Editing a minibinder against a bacterial nucleotidyltransferase

The target is a bacterial nucleotidyltransferase, or possibly one domain of it: MASLARAVERLKAALERPKDEFIRDSAIQRFEFTFELAWKTLKTFLELQGLEARSPRAAIRGAFQVGLLPEDPFWLEMLELRNLTNHTYDEALAERIYAELPKALERFQELLRRLEEPA

The starting binder is: SRIRYQFRLVARAVLSDFLDDDDDDDDDDEEEAEELLDFLDKLDEAMEAVAKDENITAEDVASTIVSSLESKGNESIVRIFKERYRDLFA

Co-folded model of the target and the binder:
């Protein structure tokens, strides 16, 4: 959880910097890493509820089901974006991913807030 | 610059290696995440220096990153970084 918060802060910082090819690609790498931490955090949360999630998709759907996250389809879109990060040698694809990162940041920040709420 | 592009490729390889380690229930997951965050931070700092000083070589960057990470005790990420740097710059 502390690493997720740090990862989210670093993604935010990257998105606040003037864009160039390096900053764009750095932000995409920060998103990729942050998403991995996020879904593993969801997995751990679900396990504490007695539920198993063996994939990012299962973790996201489980988080919807137990009410940790609202049923926001953008979470599943982020999984698709994450899968595309392996192919970012395509300039147009990198630009498409980067354009979605502010929305991803908002969702990661929402997750952090919900995880920090008293039970 | 060419160095910034080359180190972007190194970083992508390091990230892929670190995340593909399917060690999913280990107490070390937080420590591994912290090591990768440290690496990405030091890489960003080094690339800013490269942008300001054209005399900095790839070997200078690699040495700076390794020294910084070793001083924090980040031995796993240093090993992976050295392997991927060697693969790409050999």

Every structure and every effect on binding described here is predicted by computer, not measured.

Say we engineer R4I and L40W into the binder. Gain, loss, or no real change in binding? A predicted loss, so the starting design remains the baseline, the best so far. In the binder's first helix, Ile4 rests on target Phe22 as arginine did. In its second, Trp40 trades leucine's contact with target Arg30 for Arg10, Gln29 and Phe33. The ring may be too bulky here, though either edit could be responsible.

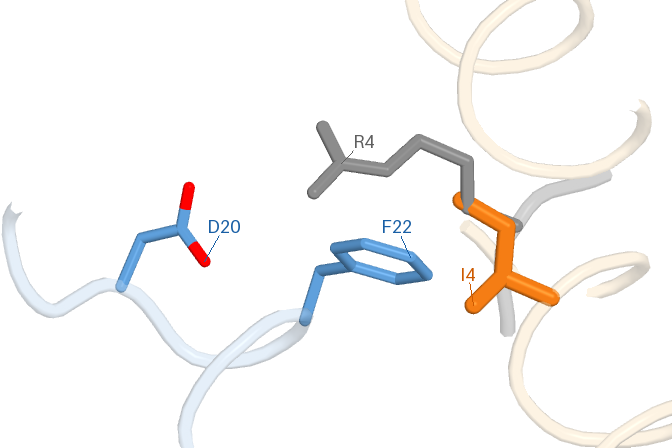
R4I near target Asp20 and Phe22, with the old side chain gray, the new one orange and target residues blue. These views use one predicted model apiece and draw its polar contacts as dashes; the text goes by what most predictions agree on, which may be fewer bonds.

How do D38E and E48N affect the favourability of binding? It goes down in the prediction, and the baseline stays. Both edits lie in the second helix. The longer Glu38 only grazes target Arg6, where aspartate made a salt bridge. Neutral Asn48 gives up a salt bridge to target Arg17 and leans on Phe22. Losing these charge pairs is the likely cost.

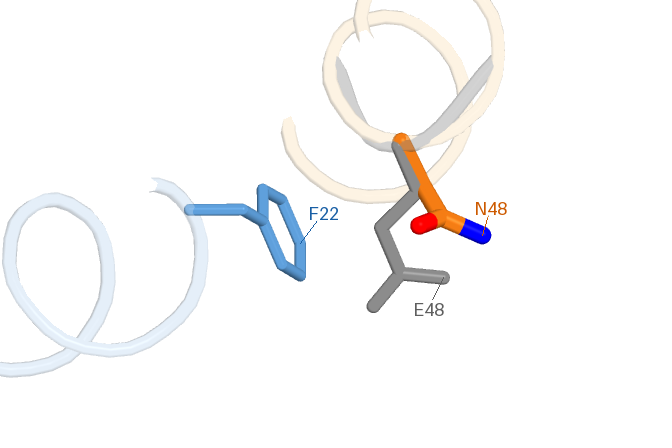
E48N beside target Phe22, with the old binder laid onto the new pose.

Would you keep the R4F, L40H mutant or drop it? Drop it; predicted binding suffers. Phe4 fails to hold arginine's contact with target Phe22, and His40 shifts from target Arg30 to Phe33. Binder Glu30 gains a hydrogen bond to the backbone of target Ala2, apparently too little to compensate.

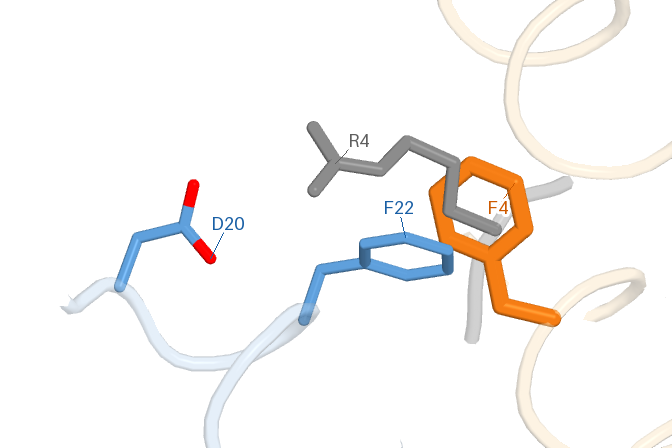
R4F with target Asp20 and Phe22.

Could L15V, D38L and D44E boost affinity for the target? No, they are predicted to reduce it, so they are set aside. Val15, in the first helix, still meets target Phe33, but Leu38 cannot pair with target Arg6. Glu44, in the second helix, keeps the salt bridge to target Arg30 and adds Arg10, while losing a hydrogen bond to Ser26. Binder Asp41 also releases target Arg6, and binder Leu19 and Met47 lose some packing, suggesting a broadly disturbed fit.

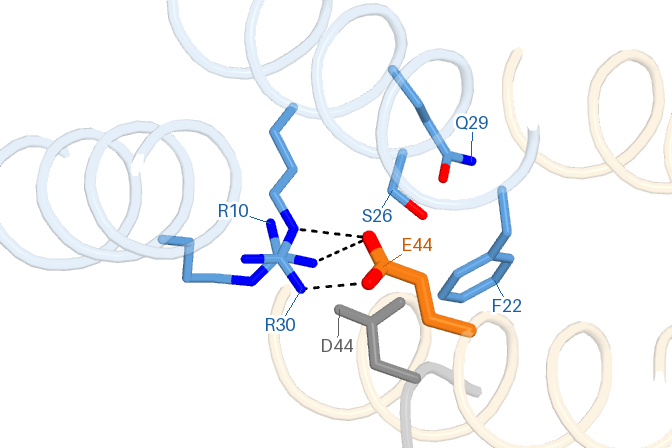
D44E among target Arg10, Phe22, Ser26, Gln29 and Arg30.

Say we put E34P and L37E into the second helix. What happens to binding? A large predicted loss, and the baseline stands. Pro34 forfeits glutamate's hydrogen bond to target Ser3 and salt bridge to Arg6, and proline tends to distort helices. Glu37 pairs with target Arg6 and still touches Phe33, but loses leucine's packing on Ser3 and Ala7. Meanwhile binder Asp38 and Asp41 both let go of that arginine, so the new salt bridge seems to displace better ones.

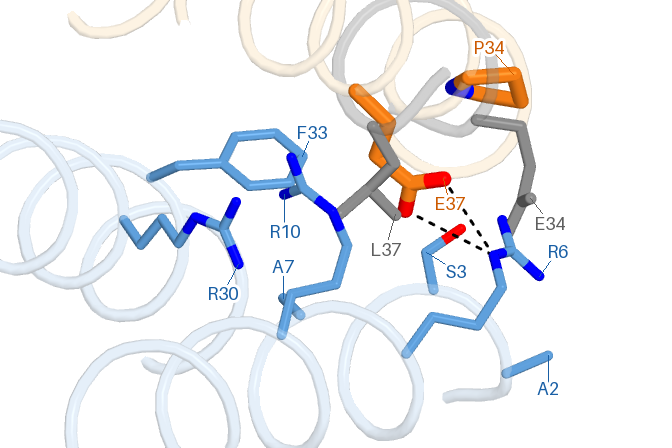
L37E and E34P with target Ser3, Arg6, Ala7 and Phe33.

How does binding respond to E30Q, A33R and E34Q, all in the second helix? Its computed favourability falls, and none is retained. Gln30 keeps a hydrogen bond to target Ser3 but loses the one to its backbone. Gln34 reduces the salt bridge with target Arg6 to a hydrogen bond. Arg33 reaches target Ser3 and Leu37, which alanine only brushed. Making the binder less negative beside a target arginine plausibly outweighs that packing.

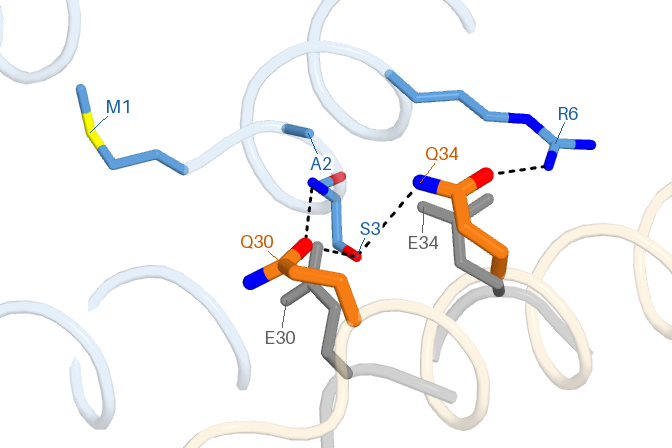
E30Q and E34Q with target Met1, Ala2, Ser3 and Arg6.

Is the L15W, E34W mutant one to keep or drop? Drop it; modelled binding weakens. Trp15 leaves leucine's spot on target Phe33 for Gln29. Trp34 lies across target Ser3, Arg6 and Ala7 without glutamate's hydrogen bond or salt bridge, and binder Arg12 slips off target Asn86. Extra bulk seems a poor substitute for matched chemistry.

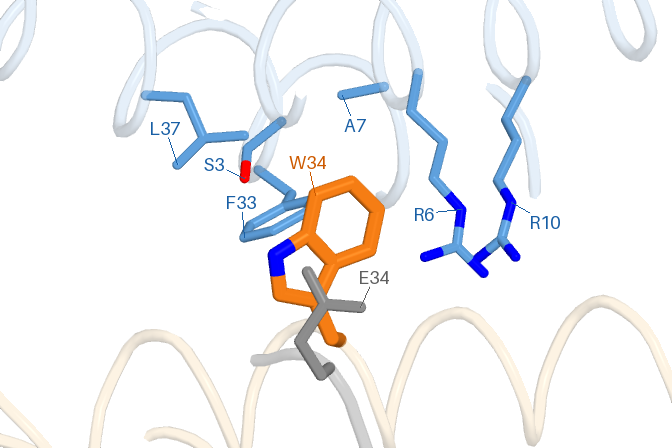
E34W with target Ser3, Arg6 and Ala7, the old binder laid onto the new pose.

Could R4G, L37Y and E48L strengthen binding? No, predicted binding falls sharply, and the baseline is unchanged. The mutant cannot be placed reliably, so its contacts are unknown. Glycine removes the side chain that met target Phe22, and Leu48 cannot form a salt bridge with target Arg17. Tyr37 may also crowd leucine's space between target Ser3, Arg6, Ala7 and Phe33.

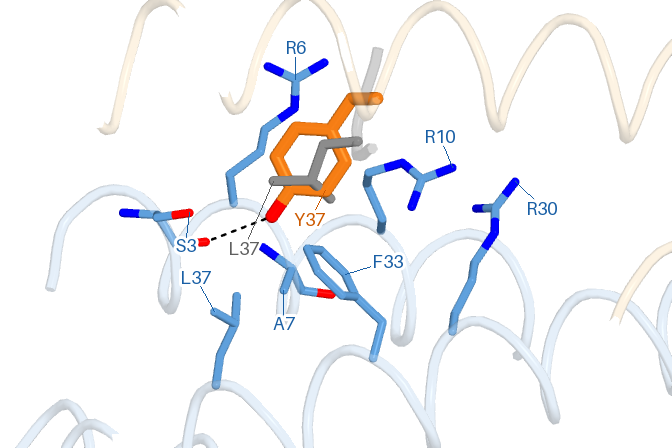
L37Y with target Ser3, Arg6, Ala7 and Phe33.

Say we introduce E30Y, D41K and M47Q along the second helix. Gain, loss, or no real change? A large predicted loss, with no trustworthy bound arrangement, so the mutant is discarded. In the baseline, binder Asp41 forms salt bridges with target Arg6, Arg10 and Arg30, a cluster that would probably repel lysine. The other edits replace Glu30, which hydrogen-bonds to target Ser3, and Met47, which lies against target Phe22, and may add to the damage.

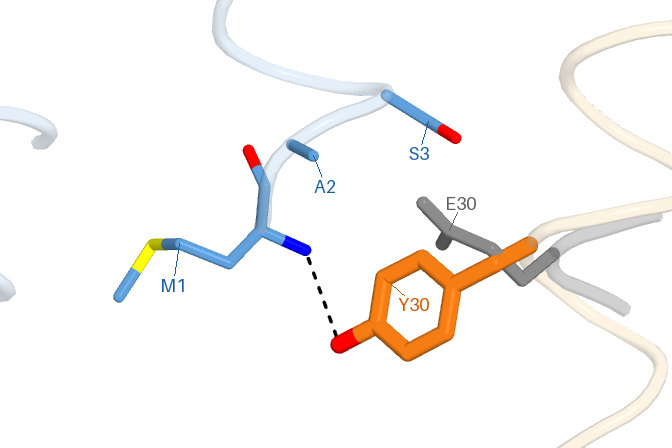
E30Y beside target Met1, Ala2 and Ser3.

What do R12Y, L19F and E34Y do to the favourability of binding? It is predicted to decline, leaving the baseline in place. In the first helix, Tyr12 swaps arginine's contacts with target Thr85 and Asn86 for packing on Gln29 and Glu32. Phe19 adds target Glu32 to leucine's contacts with Phe33 and Glu36. Tyr34 abandons target Ser3 and Arg6 for Ala2. Binder Asp44 also loses target Ser26, and binder Asp26 comes near the like-charged target Glu47. The polar losses probably outweigh the new packing.

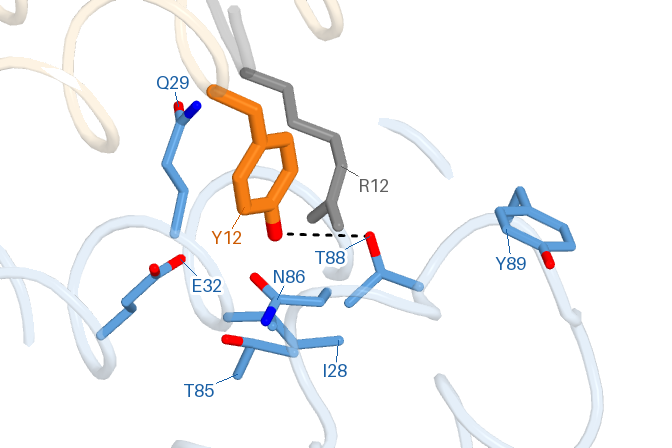
R12Y with target Gln29, Glu32, Thr85 and Asn86.

Would you keep E30V, L36M and D41S? Drop them; computed binding suffers. Met36, in the second helix, sits on target Phe33 just as leucine did, but Val30 cannot hydrogen-bond to target Ser3 through its side chain. Ser41 replaces aspartate's salt bridges with a hydrogen bond to target Arg10, likely a poor answer to so much positive charge.

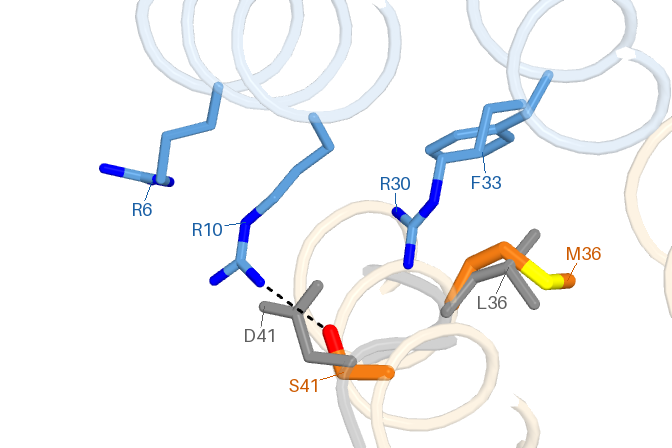
D41S and L36M with target Arg6, Arg10, Arg30 and Phe33.

Could A33V, A51K and V78I raise affinity? Yes, they are predicted to, and this mutant becomes the baseline. Val33 nestles against target Ser3, Phe33 and Leu37, which alanine hardly reached. Further along the second helix, Lys51 turns an idle position into a salt bridge with target Asp20 and a contact with Phe22, which binder Val50 now touches too. Position 78, in the fourth helix, stays clear of the interface. The added contacts could explain the gain, though no edit is tested alone.

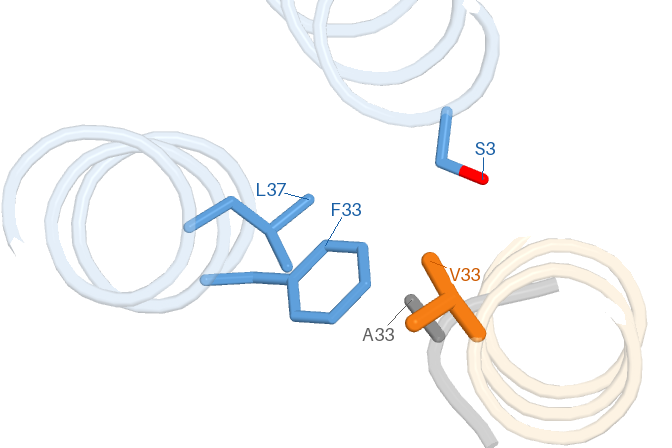
A33V with target Ser3, Phe33 and Leu37.

Say we add R12Q and K82R. Does binding gain, lose or hold? No real change is predicted, so the baseline stays. Its Arg12 now forms a salt bridge with target Glu32 and touches Asn86, whereas Gln12 hydrogen-bonds to the backbone of target Thr85. Position 82, in the fourth helix, makes no lasting contact either way. Although binder Leu40 also loses target Gln29, the exchange appears even.

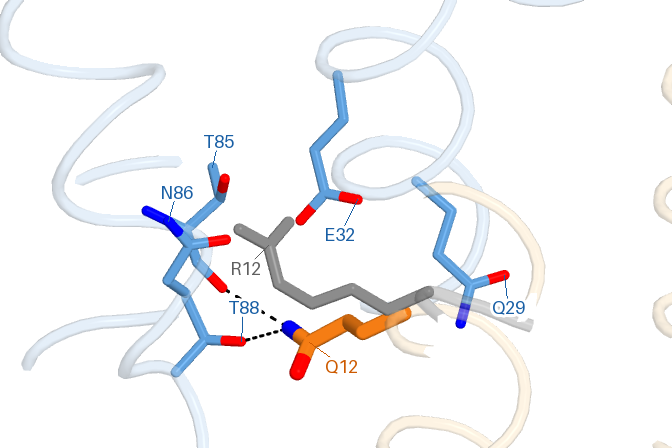
R12Q with target Glu32, Thr85 and Asn86.

How favourable is binding with R12M, L40F and D41G? Far less so in the prediction, and the edits are not kept. Met12 moves from target Glu32 and Asn86 to Thr85 and Thr88. Phe40 only skims target Arg10 and Gln29, where leucine lay against Gln29, Arg30 and Phe33. Gly41 loses aspartate's salt bridges, and binder Asp38 releases target Arg6. Binder Asp44 picks up target Arg10, but the stripped middle of the second helix is the likeliest problem.

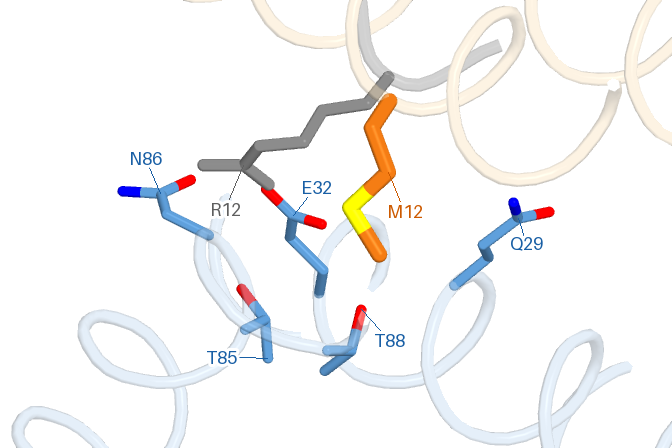
R12M with target Glu32, Thr85, Asn86 and Thr88.

Keep or drop the D41P, D44P mutant? Drop it; predicted binding suffers badly, and no dependable complex emerges. The edits remove acids that engaged target Arg6, Arg10, Ser26 and Arg30. Prolines a turn apart probably also break the helix, so lost charge and lost shape cannot be separated.

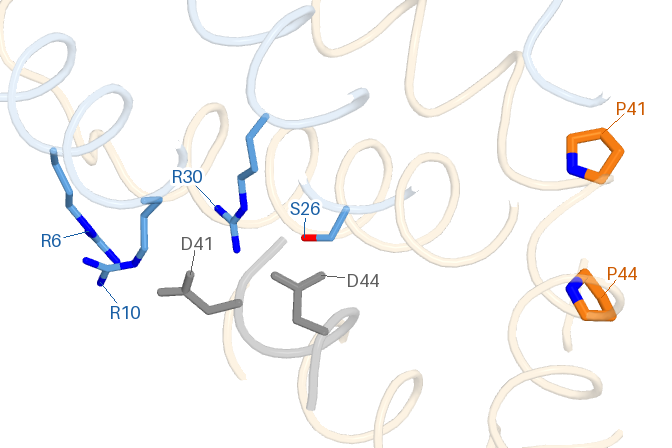
D41P and D44P with target Arg6, Arg10, Ser26 and Arg30, the mutant laid onto the earlier design's pose.

Could R12S, V33A and E34D boost affinity? No, it is predicted to stay level, and the baseline keeps its place. Ser12 gives up the salt bridge to target Glu32, and Ala33 loses valine's closer packing. The shorter Asp34 preserves both the hydrogen bond to target Ser3 and the salt bridge to Arg6, while binder Glu30 gains hydrogen bonds to target Met1 and Ser3. Unless those gains mask a cost, neither Arg12 nor Val33 is essential.

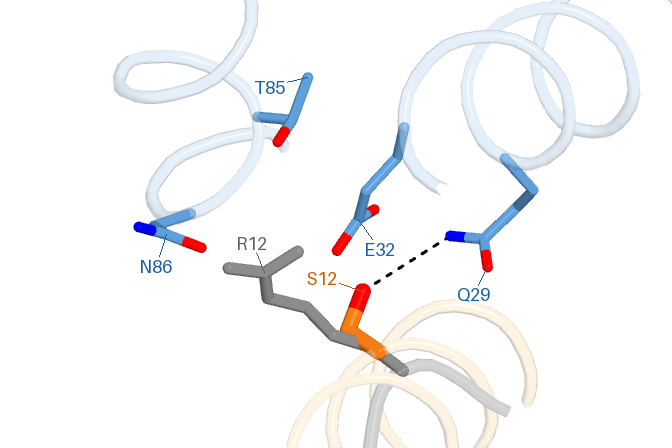
R12S with target Gln29, Glu32, Thr85 and Asn86.

Say we engineer in D20E, L37W and V50W. Gain, loss, or no real change? A large predicted loss, so the baseline is retained. In a binder loop, Glu20 loses aspartate's faint contact with target Lys40. Trp50 meets target Phe22 as valine did. Trp37 adds target Arg10 to leucine's contacts, but binder Val33 comes away from target Ser3 and Leu37, and binder Asp38 from target Arg6. The large ring may prop its neighbours off the surface.

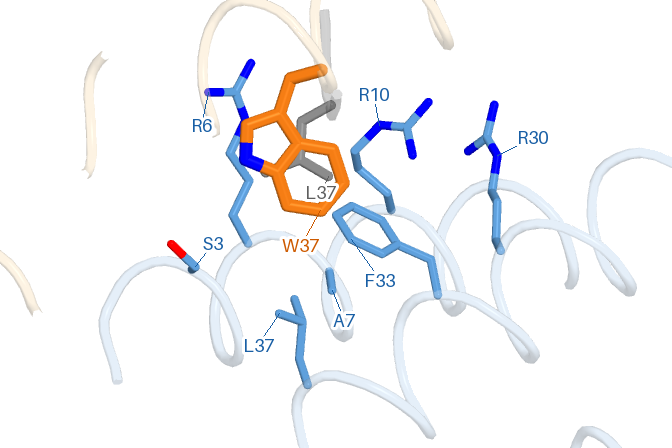
L37W with target Arg6, Ala7, Arg10 and Phe33.

How do L37N and L43V affect the favourability of binding? It goes up in the prediction, and both edits join the baseline. Asn37 loses leucine's contact with target Ala7 but stays against Arg6 and Phe33 and adds a hydrogen bond to the backbone of Ser3. Val43, also in the second helix, only brushes target Gln29, like leucine before it. Other contacts shift, including a new hydrogen bond between binder Arg8 and target Gln29. A compact polar side chain seems to suit position 37, although Val43 may contribute.

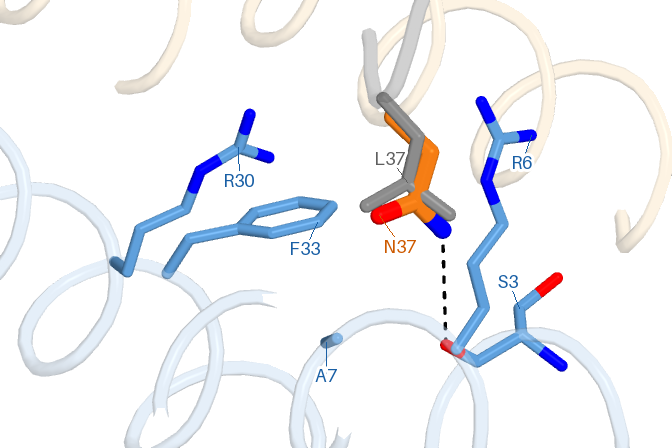
L37N with target Ser3, Arg6, Ala7 and Phe33.

This mutant is the best overall. It carries A33V, L37N, L43V, A51K and V78I, is predicted to bind far better than the starting design, and has a confidently modelled interface. Its sequence is: SRIRYQFRLVARAVLSDFLDDDDDDDDDDEEEVEELNDFLDKVDEAMEAVKKDENITAEDVASTIVSSLESKGNESIIRIFKERYRDLFA

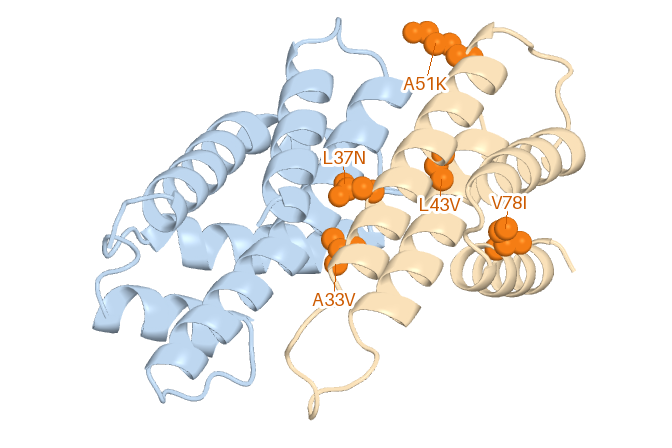
The final complex, with the target pale blue, the binder pale orange and side chains that differ from the start as orange spheres.

What does this target want from a binder? Above all, the predictions favour acids along the second helix facing the target's arginines. Binder Asp41 meets target Arg6, Arg10 and Arg30, supported by Asp38, Asp44 and either glutamate or aspartate at position 34. Binder Glu48 pairs with target Arg17, and binder Glu30 hydrogen-bonds to target Met1 and Ser3.

Around target Phe33, the predictions favour modest side chains: binder leucines at 15, 19, 36 and 40, valine or alanine at 33, and asparagine at 37, where it can reach the target's backbone. Binder Arg4, Val50 and Lys51 cover target Phe22, with Arg4 also pairing with target Asp25 and Glu91, and Lys51 with target Asp20. Position 12 is more forgiving, accepting arginine, glutamine or serine.

The predictions argue against removing or reversing the charge at binder position 41, putting proline in the second helix, and placing aromatic rings at 34, 37 or 40. Since every edit was made in combination, these preferences are inferred from recurring patterns.